# Mutating a minibinder against adenylate kinase

The target is adenylate kinase from Bacillales.

Target sequence: MLYVIGGASRGGKTTAAKRLATEAEISYFSLDYLMMGIANGIPELGVYPTEGDLKTALRMWPIVDPLMTAMVENGIDYTIEGVQLVPRFVAEFERKHAGMVRSCFLGVAELDVEESAETMKRYSAQTENDGLAELDGSELIVELKRIKTDSIRIKEECAAYRLAYYESSADFHKAIDSAIAYLLRKS

Starting binder: QDRREERLRRRALRQLIRLLEAVAKVFSKNGGDDEFLRVLAGMFDQFPKDDDALDPEQRQQLAALFAFLHALQQGNGDDFDDFFDDFFRRRRR

All structures and binding outcomes here are computed predictions, not experimental measurements.

## Step 1: Met43 to Tyr, Asp45 to Thr

Both residues sit in helix 2 of the binder, which has no reliable placement on the target. If tested, this pair should come out behind the running best, the starting design. The placement remains uncertain, so contacts cannot explain why.

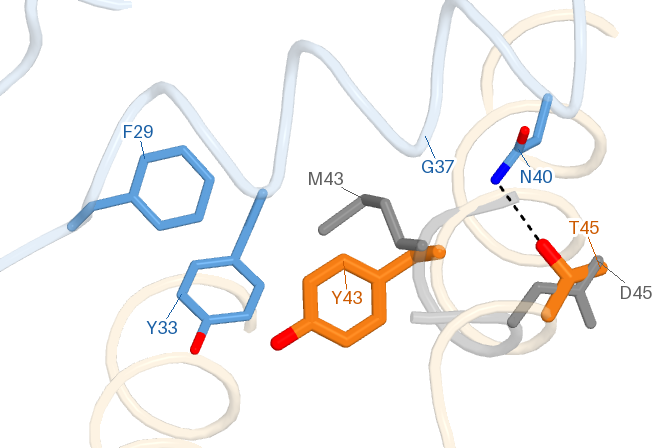
Met43 to Tyr and Asp45 to Thr near target Phe29, Tyr33 and Asn40, with old side chains gray, new ones orange and target residues blue. These views use one predicted model apiece and draw its polar contacts as dashes; only those that persist from model to model count as bonds in the text.

## Step 2: Glu35 to Lys, Asp45 to Asn

Neither of these helix 2 acids has a known partner. The variant roughly keeps its predicted affinity. Making the helix more positive does not settle the pose, and the starting design stays.

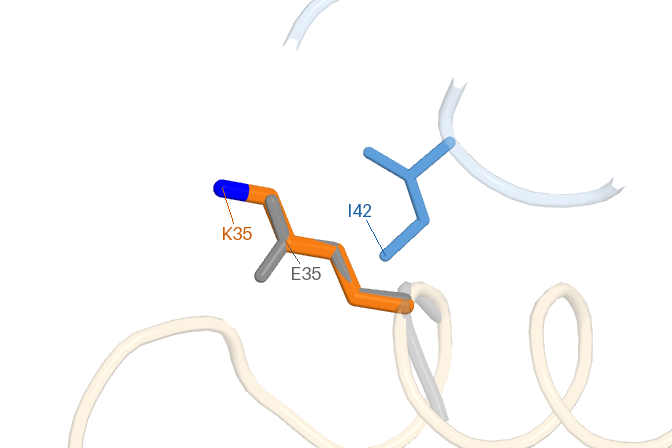
Glu35 to Lys beside target Ile42.

## Step 3: Arg4 to Gln, Val39 to Phe, Gly42 to Gln

Binder Arg4 is in helix 1 and the others in helix 2, all without trustworthy contacts. The mutations weaken predicted binding and are dropped. With the docking still unresolved, the cause is unclear.

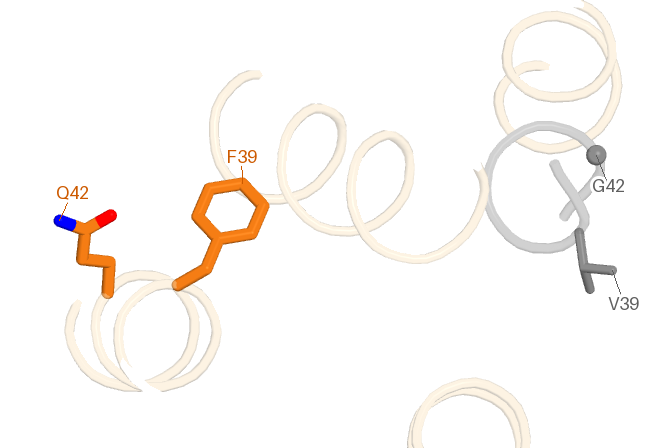
Val39 to Phe and Gly42 to Gln, with the old binder overlaid on the new pose and no target residue close enough to draw.

## Step 4: Asp45 to Glu, Gln46 to Tyr, Glu57 to Ile

Asp45 and Gln46 (helix 2) and Glu57 (helix 3) have no established contacts. The modeled complex suggests that this trio tightens binding, making it the running best.

A credible pose appears. Tyr46 lies against target Asp32, Tyr33 and Met36, Ile57 meets target Tyr28, and Glu45 grazes target Asn40. The added aromatic and aliphatic surface plausibly helps, though no mutation can be credited alone.

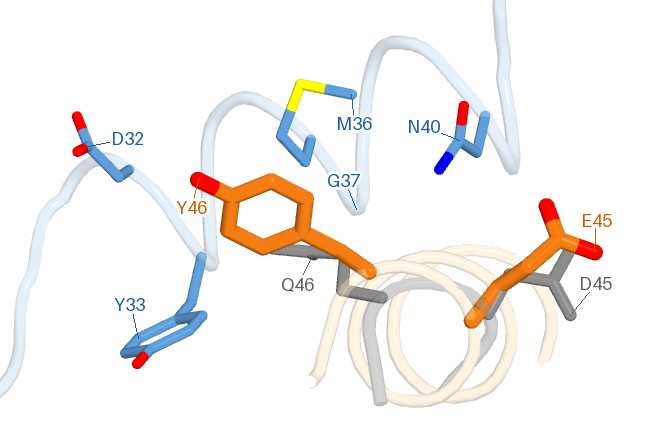
Gln46 to Tyr and Asp45 to Glu near target Asp32, Tyr33, Met36 and Asn40.

## Step 5: Arg18 to Gln, Val39 to Leu, Gln61 to Glu

Arg18 (helix 1) rests on target Ile76, Val39 (helix 2) on target Gly37, Ile38 and Ile42, and Gln61 (helix 3) hydrogen-bonds to the target's Tyr28 backbone. The variant's predicted affinity is higher, and all three carry forward.

Gln18 keeps Ile76, while Leu39 trades Ile42 for target Leu34. Leucine may fit this hydrophobic patch better, offsetting the loss of Tyr28 contacts at binder positions 57 and 61.

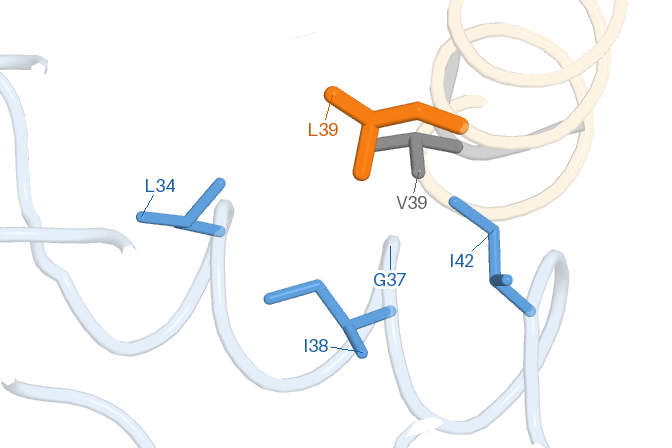
Val39 to Leu among target Leu34, Gly37, Ile38 and Ile42.

## Step 6: Glu35 to Leu, Asp52 to Lys, Leu54 to Ala

Glu35 (helix 2) touches target Ile42. In the binder's loop, Asp52 forms a salt bridge with target Lys18 and Leu54 leans on target Phe29. This variant should come out level with the running best, which stays.

Leu35 keeps Ile42, but both loop positions disengage. Either those contacts add little here or the leucine compensates.

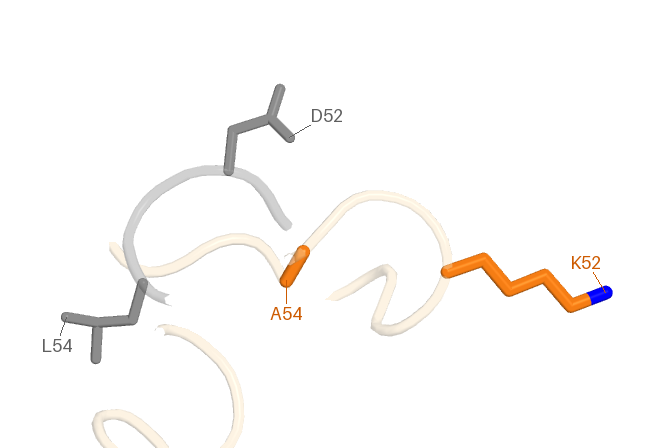
Asp52 to Lys and Leu54 to Ala, with the old binder overlaid on the new pose and no target residue within drawing range.

## Step 7: Phe27 to Val, Leu54 to Val, Gln58 to Tyr

Phe27 (helix 1) nestles among target Leu34, Ile38, Ile42 and Ile63. Loop Leu54 contacts target Phe29, and Gln58 (helix 3) hydrogen-bonds to target Ser27 and Tyr78. The variant loses much of its predicted affinity and is discarded.

The pose becomes unreliable. Valine may be too short for Phe27's hydrophobic pocket, although bulky Tyr58 or Val54 could contribute.

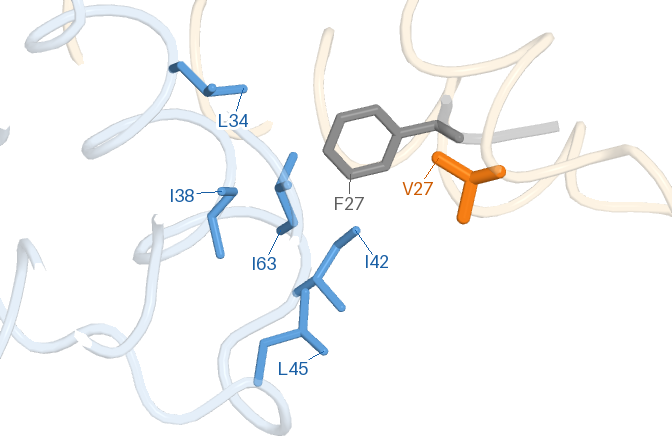
Phe27 to Val among target Leu34, Ile38, Ile42, Leu45 and Ile63.

## Step 8: Phe27 to Met, Asp55 to Ile

Phe27 occupies that same pocket, while loop Asp55 skims target Ser27 and Tyr28. The pair has little effect on predicted binding and is not kept.

Met27 lightly touches target Ile42, Leu45 and Ile63, Ile55 has no stable partner, and binder Leu19 picks up target Leu67. Methionine's length may let it substitute where valine seemingly cannot.

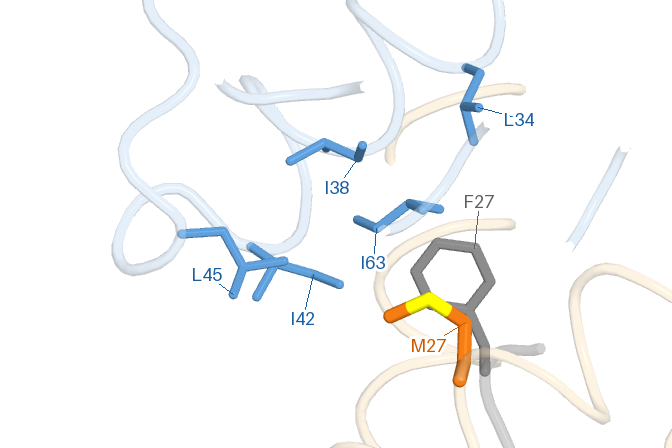
Phe27 to Met among target Leu34, Ile38, Ile42, Leu45 and Ile63.

## Step 9: Lys25 to Gln, Asp50 to Met

Lys25 (helix 1) brushes target Ala70 and Glu73, and loop Asp50 sits near the like-charged target Asp32. The model suggests tighter binding, so this becomes the running best.

Gln25 hydrogen-bonds to target Asn74, and Met50 settles against target Tyr33. Replacing charge repulsion with nonpolar contact is a likely benefit, but the new hydrogen bond may share the credit.

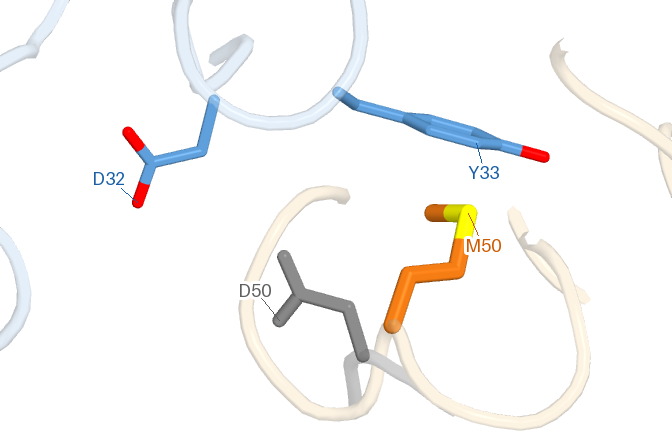
Asp50 to Met beside target Asp32 and Tyr33.

## Step 10: Leu8 to Asp, Leu19 to Glu, Leu62 to Glu

In helix 1, Leu8 contacts target Glu25, and Leu19 contacts target Phe29, Met71 and Tyr78. Leu62 (helix 3) grazes target Tyr33. Predicted affinity is far lower, and the variant is dropped.

No dependable pose survives. Glu19 would bury a charge among hydrophobic side chains, and Asp8 could repel target Glu25.

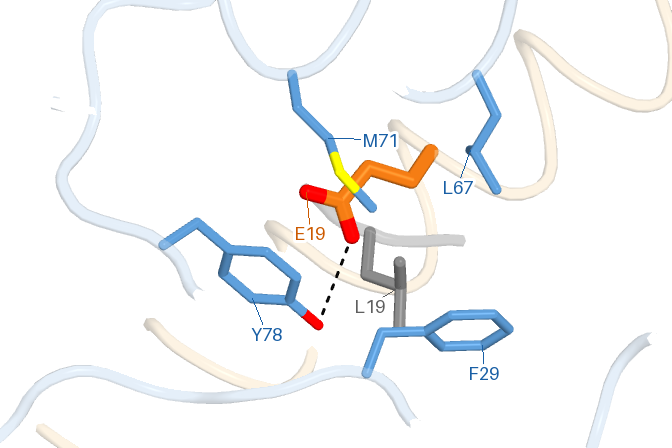
Leu19 to Glu near target Phe29, Leu67, Met71 and Tyr78.

## Step 11: Arg11 to Asp, Ala12 to Phe, Leu62 to Ile

In helix 1, Arg11 lies along target Glu25 and hydrogen-bonds to its backbone, while Ala12 skims target Ser27. Leu62 lightly meets target Tyr33. If tested, this trio should fall far behind the running best, which stays.

Phe12 gains nothing, Ile62 disengages, and binder Phe27 loses target Leu34 and Ile38. Asp11 replaces a hydrogen bond with a negative charge beside Glu25, a plausible culprit.

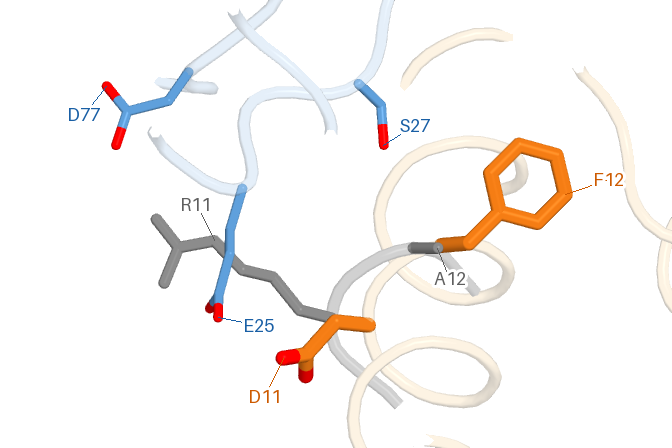
Arg11 to Asp and Ala12 to Phe near target Glu25, Ser27 and Asp77.

## Step 12: Leu19 to Glu, Arg38 to Lys, Glu45 to Asp

Leu19 sits against target Phe29, Met71 and Tyr78. In helix 2, Arg38 contacts target Ile42, hydrogen-bonds to the Gly41 backbone and pairs with Glu44, while Glu45 brushes target Asn40. The variant loses predicted affinity sharply and is set aside.

The docking turns uncertain. The other two mutations conserve charge, so suspicion falls on Glu19, though lysine may not reproduce Arg38's bonds.

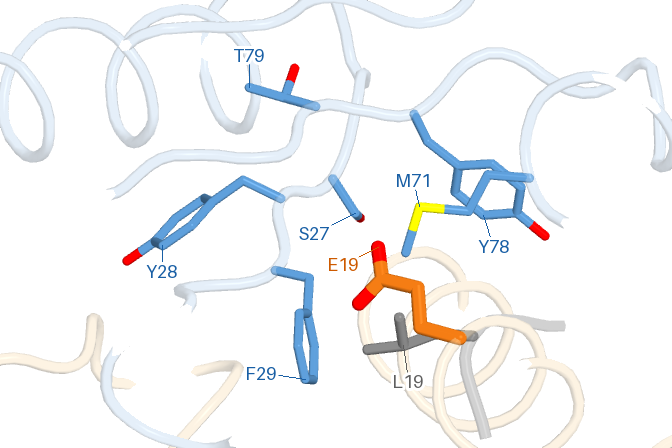
Leu19 to Glu near target Phe29, Met71 and Tyr78.

## Step 13: Gln18 to Ser, Leu19 to Lys

Gln18 rests on target Ile76, next to Leu19 and its hydrophobic partners. These helix 1 mutations greatly weaken predicted binding and are rejected.

Again the model cannot place the binder. Position 19 seems to resist either charge, although it never changes alone and Ser18 may be too short to reach Ile76.

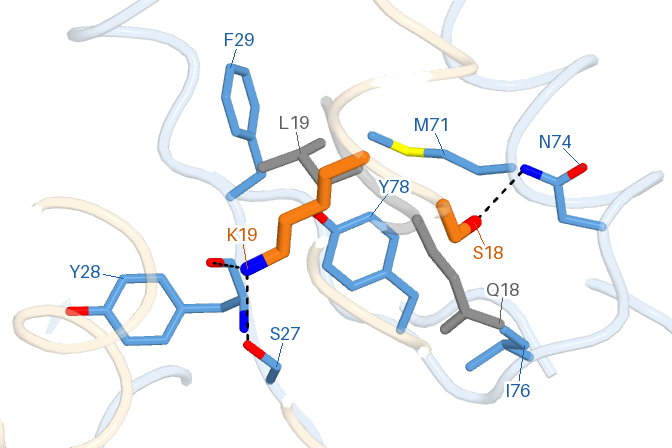
Leu19 to Lys and Gln18 to Ser near target Phe29, Met71, Ile76 and Tyr78.

## Step 14: Arg11 to Leu, Ala22 to Val, Asp55 to Glu

Arg11 bonds to the target's Glu25 backbone. Ala22, also in helix 1, lightly contacts target Leu67, Ala70, Met71, Asn74 and Ile76, and loop Asp55 skims target Ala21, Ser27 and Tyr28. The modeled complex suggests much looser binding, so the running best stays.

Val22 presses closer against the target, but Leu11 loses the hydrogen bond and Glu55 disengages. The loop also releases target Lys18 and Ser30. Valine may crowd a snug site, or the lost polar contacts may dominate.

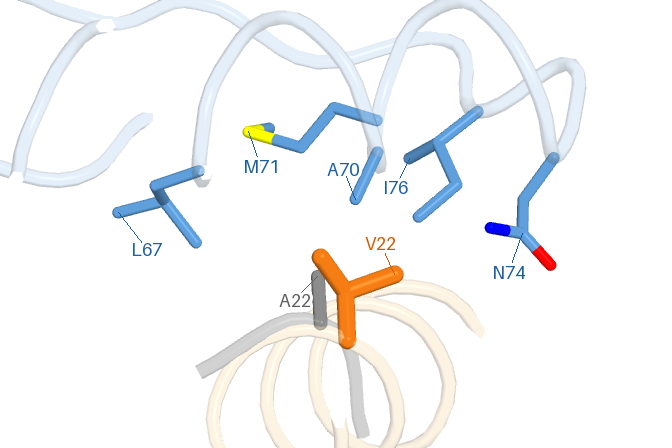
Ala22 to Val among target Leu67, Ala70, Met71, Asn74 and Ile76.

## Step 15: Val26 to Thr, Leu54 to Gln, Phe66 to Arg

Val26 (helix 1) covers target Pro66 and Leu67. Leu54 touches target Phe29 and Tyr33 and makes a backbone hydrogen bond with Tyr28, and Phe66 (helix 3) also meets Tyr33. Predicted affinity is lower, and the variant is dropped.

Thr26 keeps its neighbors, Arg66 disengages, and Gln54 turns to target Lys18, which binder Asp52 releases. Making all three positions polar probably costs hydrophobic contact.

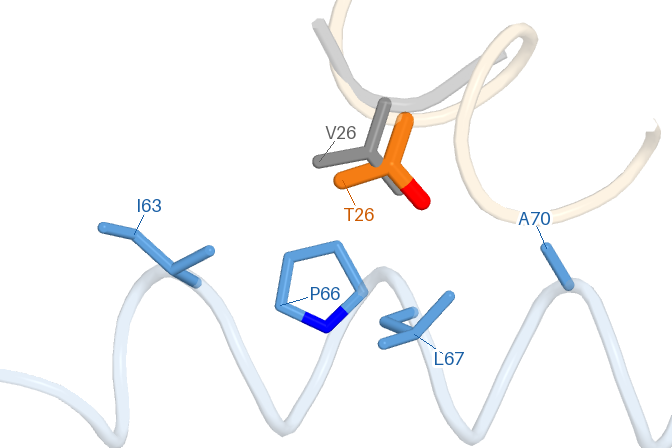
Val26 to Thr near target Ile63, Pro66, Leu67 and Ala70.

## Step 16: Gln58 to Thr, Leu62 to Met

In helix 3, Gln58 hydrogen-bonds to target Ser27 and Tyr78, and Leu62 grazes target Tyr33. This pair should come out ahead of the running best, and it takes over.

Thr58 keeps only the Ser27 bond and Met62 has no lasting contact, so the gain may be indirect. Binder Arg4 now forms a salt bridge with target Glu25, and binder Asp55 moves against target Ala21 and Ser27.

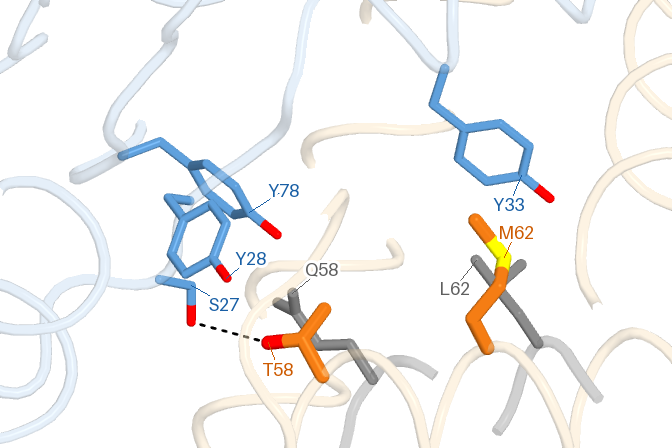
Gln58 to Thr and Leu62 to Met near target Ser27, Tyr28, Tyr33 and Tyr78.

## Step 17: Gln15 to Lys, Leu54 to Ala, Asp55 to Ser

Gln15 (helix 1) hydrogen-bonds to target Ser27 and the Asp77 backbone and touches Tyr78. Loop Leu54 contacts target Phe29, Asp55 contacts target Ala21 and Ser27, and both bond to the target's Tyr28. The variant loses much predicted affinity and is discarded.

Lys15 stays against Ser27 and Tyr78 without hydrogen bonds, Ala54 keeps only faint contacts, and Ser55 disengages. Since Ala54 and Ile55 each appear in neutral variants earlier, Gln15's lost bonds are the leading suspect, though the loop may matter more now.

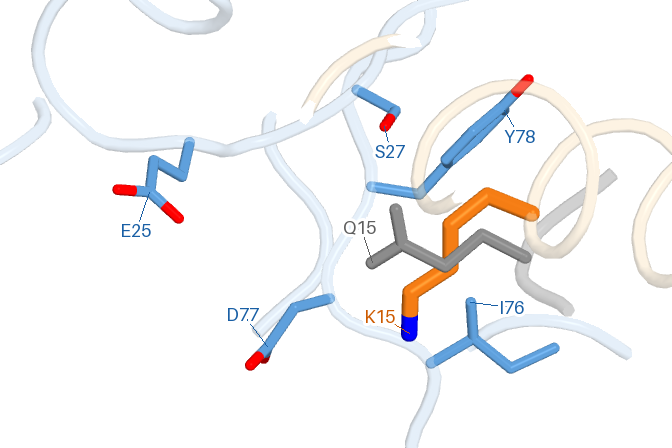
Gln15 to Lys near target Glu25, Ser27, Ile76, Asp77 and Tyr78.

## The final design and what the target wants

The best design comes from step 16 and also carries the mutations of steps 4, 5 and 9. It has a confidently modeled interface and is predicted to bind far better than the start.

Final binder: QDRREERLRRRALRQLIQLLEAVAQVFSKNGGDDEFLRLLAGMFEYFPKMDDALDPITRQEMAALFAFLHALQQGNGDDFDDFFDDFFRRRRR

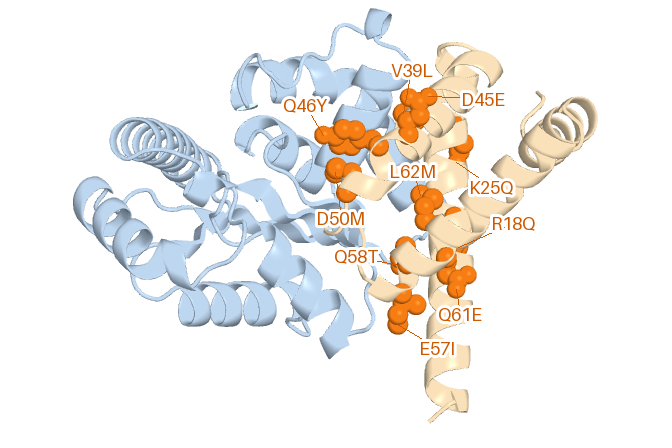
The final complex, with the target pale blue, the binder pale orange and side chains that differ from the start as orange spheres.

The predictions favor a hydrophobic center: binder Leu19 against target Phe29, Met71 and Tyr78, a long nonpolar Phe or Met at binder position 27, and Leu39 against target Leu34 and Ile38. Binder Tyr46, Phe47 and Met50 extend this surface over target Asp32, Tyr33 and Met36.

Around it, they favor arginines at binder positions 4, 7 and 11 facing target Glu25, Arg38 facing target Glu44, and hydrogen bonds from binder Gln15 and Thr58 to target Ser27.

They argue against charge at binder position 19, valine at 27, losing Arg11 or Gln15, and acids beside target Glu25 or Asp32. Because every step combines mutations, each of these preferences remains an inference.